# Side-chain swaps in an antibody Fv against acylphosphatase

An arginine on a helix of the target, an acylphosphatase from Alphaproteobacteria, met both chains of the starting antibody Fv. Structures and outcomes alike were computed: a prediction, not an assay, decided each verdict.

Target: MSKLSRRYFVTGRVQGVGYRYWATTRAKALNLVGWVRNRRDGRVEILAYGEKSDLDSLGQDLHAGPEAAQVDAVEEGPVTPEEAELAAGATKFSQTPTL

Starting design: VH: EVQLVESGGGLVQPGGSLRLSCAASGFTFSSYDMNWVRQAPGKGLEWVSWITKGGTVTYYADSVKGRFTISRDNAKNSLSLQMNSLRDEDTAVYYCARASSKYPTLDLEVWGQGTTVTVSS VL: DIQMTQSPSSVSASVGDRVTITCRASQGIGSLLAWYQQKPGKAPKFLIYAADNLESGVPSRFSGSGSGTDFTLTISSLQPEDFATYYCLQDKNRPMTFGGGTKVEIK

Computed backbone of the complex, before any changes:
Amino acid sequence: MSKLSRRYFVTGRVQGVGYRYWATTRAKALNLVGWVRNRRDGRVEILAYGEKSDLDSLGQDLHAGPEAAQVDAVEEGPVTPEEAELAAGATKFSQTPTL
Amino acid sequence: EVQLVESGGGLVQPGGSLRLSCAASGFTFSSYDMNWVRQAPGKGLEWVSWITKGGTVTYYADSVKGRFTISRDNAKNSLSLQMNSLRDEDTAVYYCARASSKYPTLDLEVWGQGTTVTVSS
Amino acid sequence: DIQMTQSPSSVSASVGDRVTITCRASQGIGSLLAWYQQKPGKAPKFLIYAADNLESGVPSRFSGSGSGTDFTLTISSLQPEDFATYYCLQDKNRPMTFGGGTKVEIK
Repeated sequence: MSKLSRRYFVTGRVQGVGYRYWATTRAKALNLVGWVRNRRDGRVEILAYGEKSDLDSLGQDLHAGPEAAQVDAVEEGPVTPEEAELAAGATKFSQTPTL
Repeated sequence: EVQLVESGGGLVQPGGSLRLSCAASGFTFSSYDMNWVRQAPGKGLEWVSWITKGGTVTYYADSVKGRFTISRDNAKNSLSLQMNSLRDEDTAVYYCARASSKYPTLDLEVWGQGTTVTVSS
Repeated sequence: DIQMTQSPSSVSASVGDRVTITCRASQGIGSLLAWYQQKPGKAPKFLIYAADNLESGVPSRFSGSGSGTDFTLTISSLQPEDFATYYCLQDKNRPMTFGGGTKVEIK
């Protein structure tokens, strides 16, 4: 199928700088569903579902961020079948609690 | 007040090399992704390359991939484009452009006035 | 790659005319489309972002509309200073791609 799930981890000065709001706004514009959250280790984590080309764009765009952010790395992570099923059922892109 | 000024254009033979520079002022250069866009004589605009604000990721149009290298020096507020193995079809005005930070777009909101590269045998 | 097809390639119009320029994307781009104005010998000028938002300082006679694949730039009452070439740009997927341009000539 043309749609898939992807996980991204964003490293850098990416918490407390408006990054999650920026990522949410961009992901919605790319017609993606899923969520973004802070991690206690200082990273930002994204799980997204949609067309491959739009997920590829998101992965590239995550290197930008809002003016105050400084992104060091964006890494793709694994997605479990359970997470993929939940992401495929999502109807919006939202921020979720820090984990 | 926000300004981008390109330099380094000129006449070069096919197979030659040129290095373009773009000097930025009036804004925090290290906070913005940067781009090169070109326009051949009498033709439309073509996106050439993109570099992230930290300089860690680059992207190139297929037409220049492997021949051009984008780089930036955030301490000097400068953007560069190293152009190797130049071809006749690389003849164009080259613009540097600052990416937008407006939600949700990543458009090219600020442009320099351009520098002309002519590749001629 | 997303191709942007812009039409017409040129138009001749009189001062006061309504001018409509269209841009079609080869696949859906949502509202991630910008419009630029370029006068001869000058760099492009940013007019409209996200399909229908005017950049600061752009006269209100300019407007944008559309979403998905079909987009329109309208000049409601053409002025002499509107002689220029107009380009659309999609910023949904890399490489970002421009339309072929529309040259507006004032009679």

Numbering runs sequentially along each chain, and binder residues are marked VH or VL; unmarked residues belong to the target. At the start, CDR-H3 lay against that arginine, Arg26, and its helix. CDR-H2 reached Gln60, His63 and the following loop, while CDR-L3 paired with Asp54 and Asp61. Each candidate was made from the parent, the best design so far, and its swaps were carried forward only if it scored above that parent.

1. VL Asn93Arg/Arg94Val scored far below the parent. In CDR-L3, VL Asn93 had touched Ser53 and hydrogen-bonded to Ser57, while VL Arg94 had formed a salt bridge with Asp61. Valine cannot replace that charge pair, a plausible cost, but the candidate could not be placed reliably on the target.

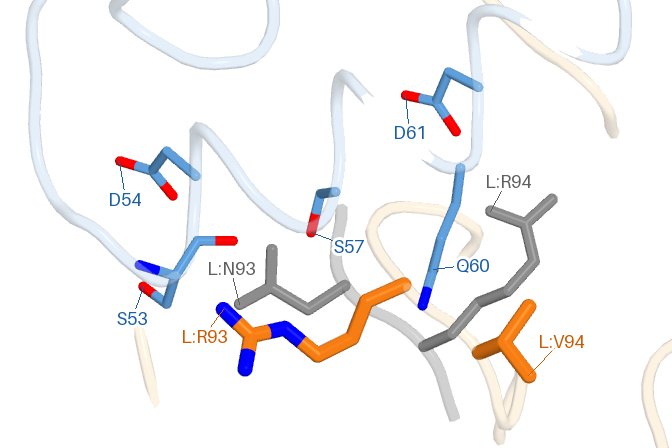
VL Asn93Arg/Arg94Val, with old side chains in gray, new ones in orange, and target Ser53, Ser57 and Asp61 among the residues in blue. The close-ups each come from a single predicted structure, whose polar contacts are dashed; the text goes by what most predictions agree on, which may be fewer bonds.

2. VH Thr52Leu/VL Leu32Ser also scored far below the parent. VH Thr52 had rested against His63, and VL Leu32 against Ala29. One swap added bulk and the other removed nonpolar surface, but without a trustworthy complex, neither could be singled out.

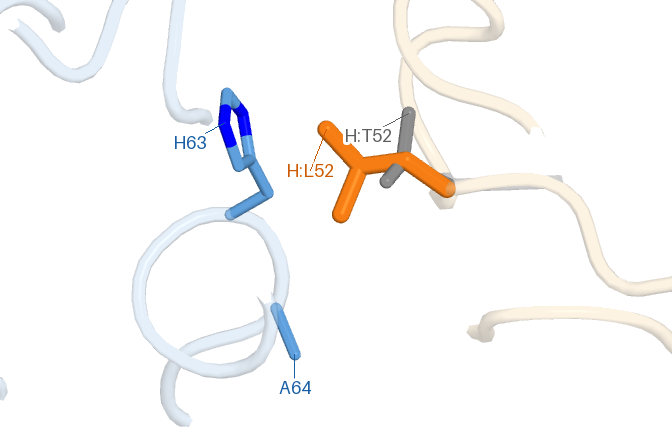
VH Thr52Leu, overlaid on the parent's pose, beside target His63 and Ala64.

3. VH Gly54Lys/VL Asn93Arg scored above the parent and replaced it. Where glycine had made no lasting contact, VH Lys54 reached from CDR-H2 to form a salt bridge with Asp72. VL Arg93 hydrogen-bonded to Ser53 instead of Ser57, and VH Tyr32 gained contact with Glu67. Either swap may have helped, and the tolerance for VL Arg93 suggested that VL Arg94Val had been the trouble in the first candidate.

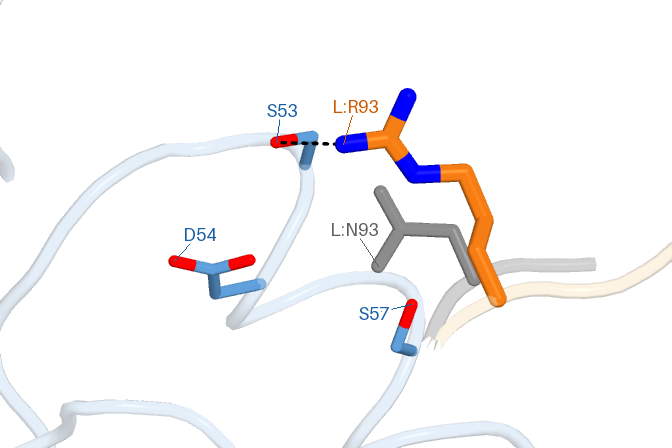
VL Asn93Arg near target Ser53, Asp54 and Ser57.

4. With VH Lys54Tyr/Pro104Gln, the score fell far below the parent's. VH Tyr54 lay against Gln70 and gave up the Asp72 salt bridge. In CDR-H3, VH Gln104 kept the backbone hydrogen bond to Arg26 but lost proline's packing against Thr25 and Ala29, perhaps because a flexible polar chain fits these small residues poorly. CDR-H1 contacts with Glu67 and Gln70 also disappeared.

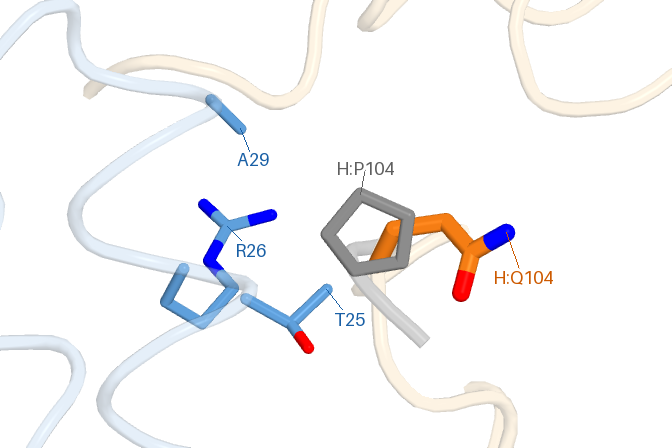
VH Pro104Gln facing target Thr25, Arg26 and Ala29.

5. VH Val57Leu/Pro104Val scored about level with the parent, which stayed. VH Leu57 kept the His63 contact and added Gln60. VH Val104 lost Ala29 but retained Thr25 and the backbone bond to Arg26. With new hydrogen bonds elsewhere to His63 and Gln60, gains and losses from these nonpolar swaps may have balanced.

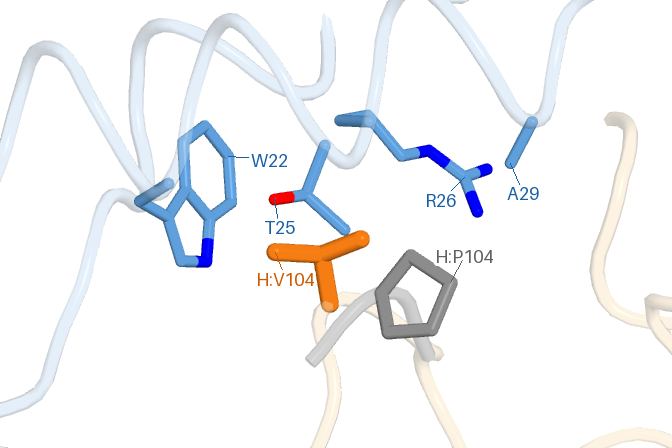
VH Pro104Val with target Trp22, Thr25, Arg26 and Ala29.

6. VH Ser101Thr/Tyr103Ser scored above the parent, and both swaps were kept. VH Thr101 touched Pro66, where serine had had no steady partner. VH Tyr103 had lain against Tyr21, Trp22 and Pro66; the smaller serine kept Trp22 and hydrogen-bonded to Thr25. VL Arg94 also gained a hydrogen bond to Gln60. The aromatic ring appeared dispensable, at least with the threonine taking over its Pro66 contact.

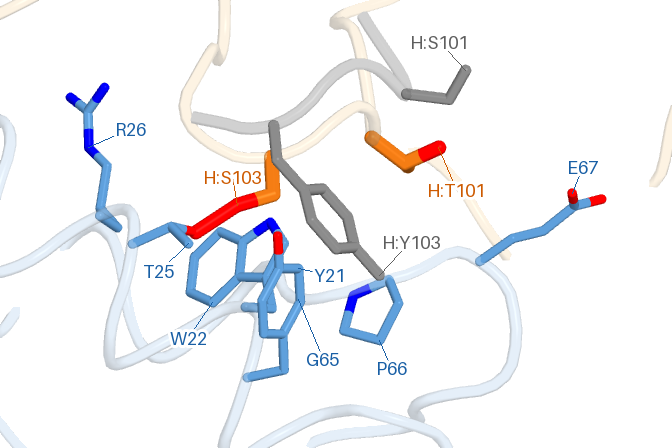
VH Ser101Thr/Tyr103Ser among target Tyr21, Trp22, Thr25 and Pro66.

7. The candidate carrying VH Asp33Ser/VL Leu32Gln scored far below the parent. VH Asp33 had only grazed His63 and Ala64, and serine made no stable contact. VL Gln32 touched Ala29 just as leucine had, and new hydrogen bonds appeared elsewhere. The contacts did not explain so large a drop.

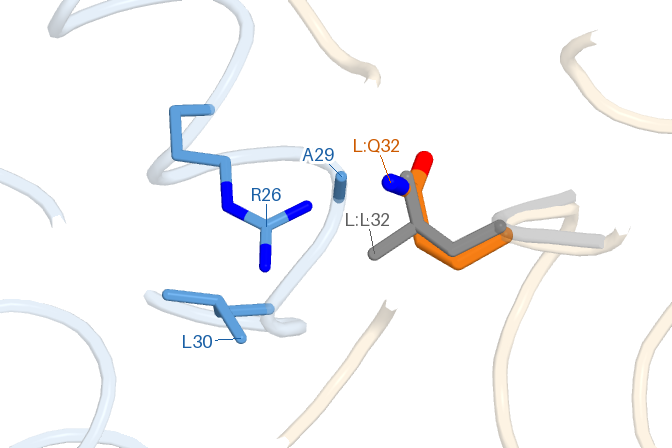
VL Leu32Gln beside target Arg26, Ala29 and Leu30.

8. VH Ser103Ile/Leu106Lys scored far below the parent. VH Ile103 packed against Tyr21, Trp22 and Thr25 but lacked serine's hydrogen bond, and VH Thr101 lost Pro66. VH Lys106 kept leucine's contacts with Arg26 and Asp61 and added a salt bridge to the latter. Placing a positive charge against Arg26 may have cost more than that bridge returned.

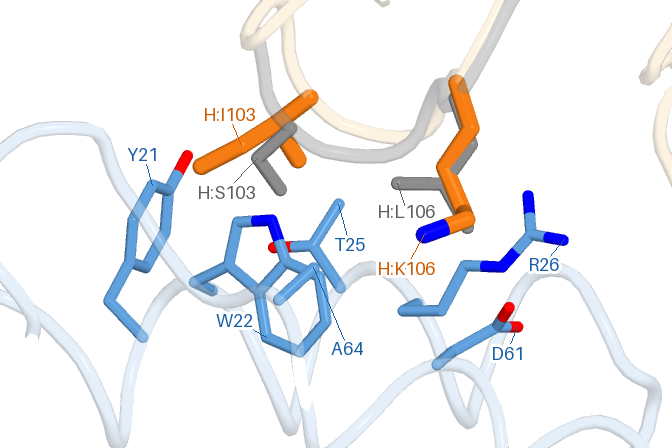
VH Ser103Ile/Leu106Lys with target Tyr21, Trp22, Thr25, Arg26 and Asp61.

9. For VH Trp50Thr/Pro104Glu, the score came in below the parent's. The broad ring of VH Trp50 had covered Gln60, a contact threonine did not hold. VH Glu104 merely brushed Thr25 and Arg26, without proline's packing or backbone bond. Losing close contact on both target helices probably accounted for the decline.

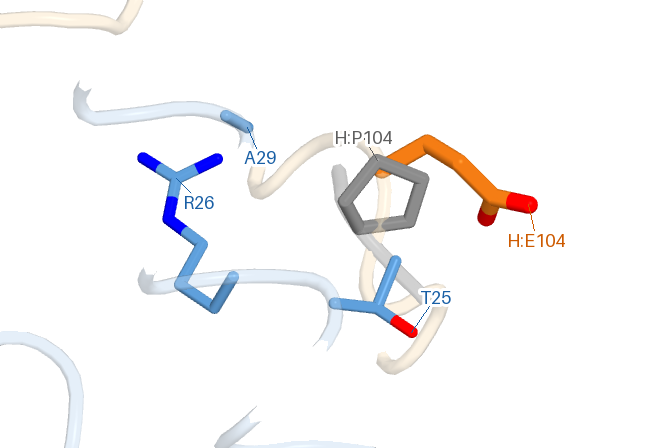
VH Pro104Glu near target Thr25, Arg26 and Ala29.

10. VH Ser103Lys/Pro104Thr scored far below the parent. VH Lys103 abandoned serine's contacts with Trp22 and Thr25 and found no partner. VH Thr104 kept Thr25 and Arg26 but lost Ala29, and hydrogen bonds to Ser53, Gln60 and Glu67 vanished elsewhere. Since the similarly shaped VH Val104 had been tolerated, the lysine was the likelier culprit, though it was not tested alone.

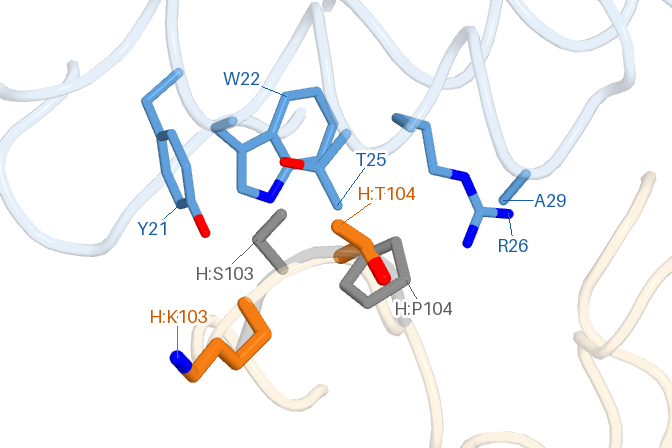
VH Ser103Lys/Pro104Thr along target Trp22, Thr25, Arg26 and Ala29.

11. VH Thr52Ser/Lys54His left the score about unchanged and was not carried forward. VH Ser52 lost threonine's contact with His63, while VH His54 exchanged the Asp72 salt bridge for packing and a hydrogen bond with Gln70. VL Asp91 gained a salt bridge to Arg26. The Asp72 pairing therefore seemed replaceable when other polar contacts formed.

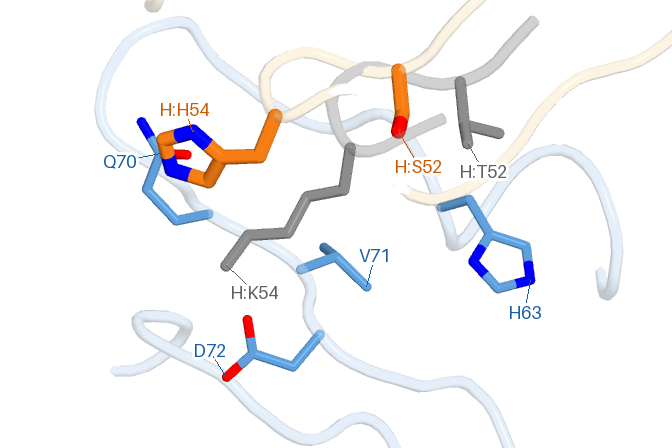
VH Thr52Ser/Lys54His beside target His63, Gln70 and Asp72.

12. VH Lys53Tyr/Lys54Tyr scored far below the parent. VH Lys53 had hydrogen-bonded to the backbone of Ala64, Pro66 and Ala69, and VH Lys54 had paired with Asp72. A lysine's charged tip can serve several backbone carbonyls at a helix end, which tyrosine cannot reproduce. That loss may have mattered, but no dependable binding geometry emerged to check it.

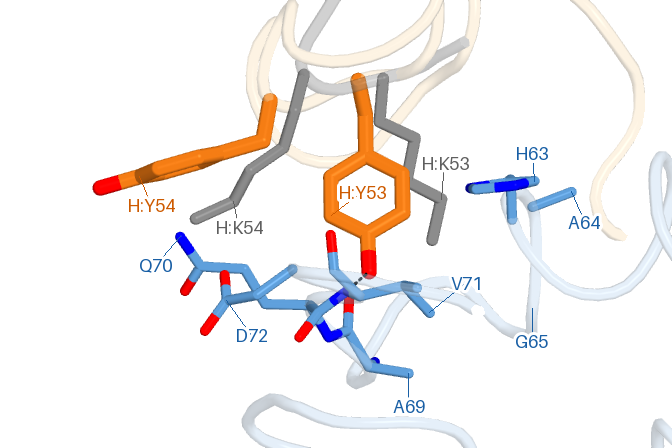
VH Lys53Tyr/Lys54Tyr with target Ala64, Ala69, Gln70 and Asp72.

13. The pair VH Lys53Arg/VL Leu32Lys scored far below the parent. VH Arg53 still bonded to the target backbone, using Gly65 in place of Ala64. VL Lys32 retained the Ala29 contact but brought a positive charge close to Arg26. Repulsion was a reasonable explanation, although contacts lost elsewhere with Thr25, His63 and Glu67 could also have contributed.

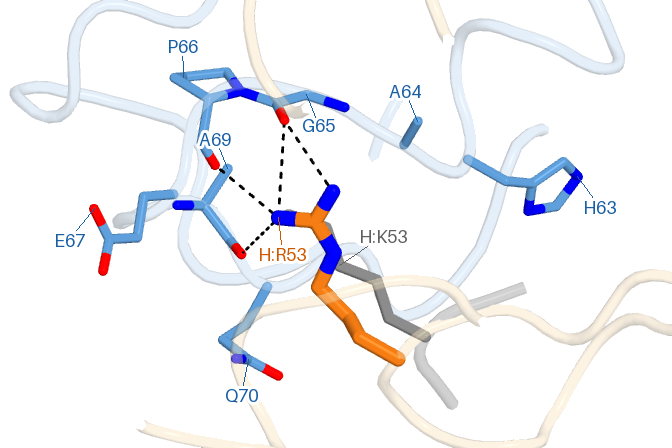
VH Lys53Arg beside target Ala64, Gly65, Pro66 and Ala69.

14. VH Val57Arg/VL Leu32Met likewise scored far below the parent. VH Arg57 added a hydrogen bond to the existing His63 contact, and VL Met32 spread from Ala29 to Arg26 and Leu30. Meanwhile, VH Thr52 lost His63 and VH Ser103 lost its bond to Thr25. The longer side chains may have disturbed the fit, but the contacts gave no clear cause.

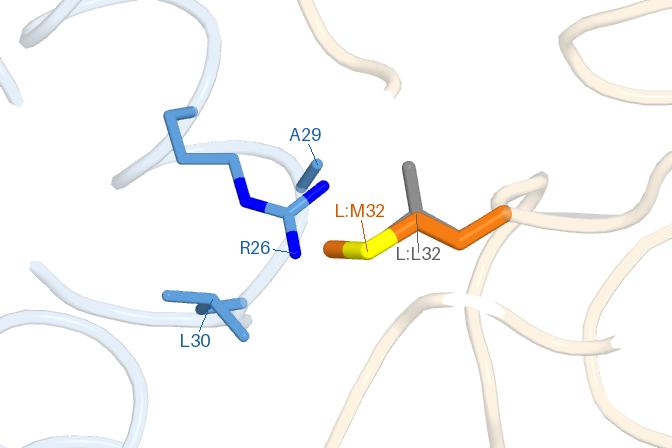
VL Leu32Met facing target Arg26, Ala29 and Leu30.

15. With VL Leu32Glu/Lys92Ile, the candidate scored far below the parent. VL Glu32 hardly reached Ala29, where leucine had packed. VL Ile92 kept Leu30 and added Arg26 and Ala29, but forfeited the salt bridge to Asp54. VL Arg94 now sat near the like-charged Arg26, and CDR-H1 lost contacts with Glu67. Poorer charge pairing may have outweighed the added packing.

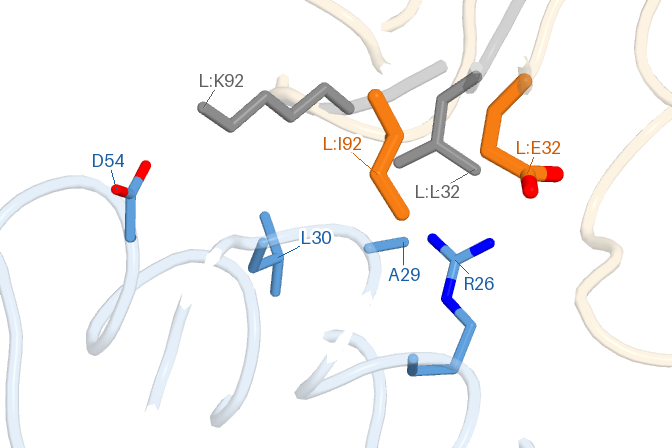
VL Leu32Glu/Lys92Ile among target Arg26, Ala29, Leu30 and Asp54.

16. VH Ser103Glu/VL Met96Tyr scored above the parent and was kept. VH Glu103 lay against Tyr21 and Thr25, giving up serine's Trp22 contact and hydrogen bond. VL Tyr96 lightly touched Arg26 and Asp61, where methionine had had no regular contact. VL Asp91 gained a salt bridge with Arg26, while VH Thr101 lost Pro66. Glutamate may suit the arginine-bearing helix, or tyrosine may fill space beside it; their effects were not separated.

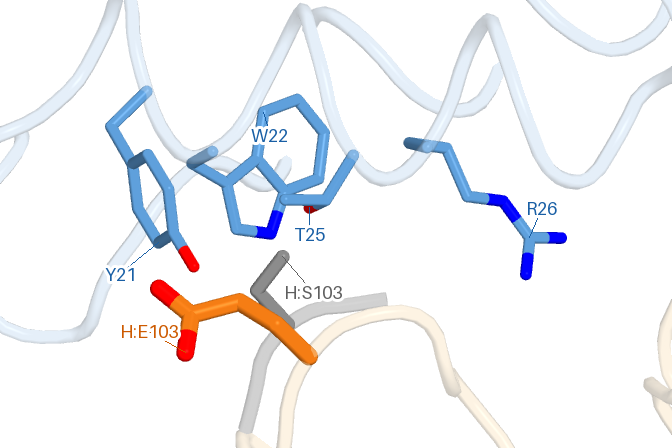
VH Ser103Glu with target Tyr21, Trp22, Thr25 and Arg26.

That candidate was the best overall, scoring far above the start with a confidently predicted interface. Relative to the start, it carried VH Gly54Lys/Ser101Thr/Tyr103Glu and VL Asn93Arg/Met96Tyr.

Final design: VH: EVQLVESGGGLVQPGGSLRLSCAASGFTFSSYDMNWVRQAPGKGLEWVSWITKKGTVTYYADSVKGRFTISRDNAKNSLSLQMNSLRDEDTAVYYCARASTKEPTLDLEVWGQGTTVTVSS VL: DIQMTQSPSSVSASVGDRVTITCRASQGIGSLLAWYQQKPGKAPKFLIYAADNLESGVPSRFSGSGSGTDFTLTISSLQPEDFATYYCLQDKRRPYTFGGGTKVEIK

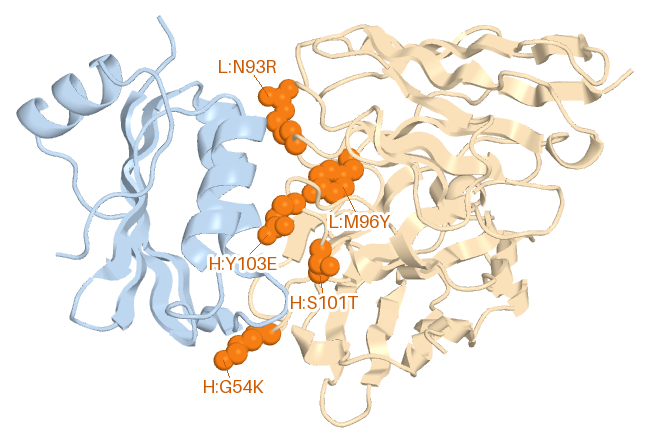
The final complex, with the target in pale blue, the binder in pale orange and side chains changed from the start as orange spheres.

The predictions favored a binder that matched the target's charges: VL Lys92 at Asp54, VL Arg94 at Asp61 and VL Asp91 at Arg26. They also favored VH Lys53 bonding to the backbone around Pro66, with CDR-H1 holding Glu67. Next door, VH Lys54 paired with Asp72, though a histidine bonding to Gln70 was tolerated.

For packing, they favored VH Trp50 against Gln60, VH Leu106 against Arg26 and Asp61, VL Leu32 against Ala29, and a compact nonpolar residue, proline or valine, at VH position 104. Serine and glutamate both featured in gains at VH position 103.

Because swaps always came in pairs, these preferences remain inferences. The predictions argued against adding positive charge near Arg26, trading the CDR-L3 salt bridges for hydrophobic side chains, putting tyrosines in place of the CDR-H2 lysines, or replacing VL Leu32, without which every candidate scored far below its parent.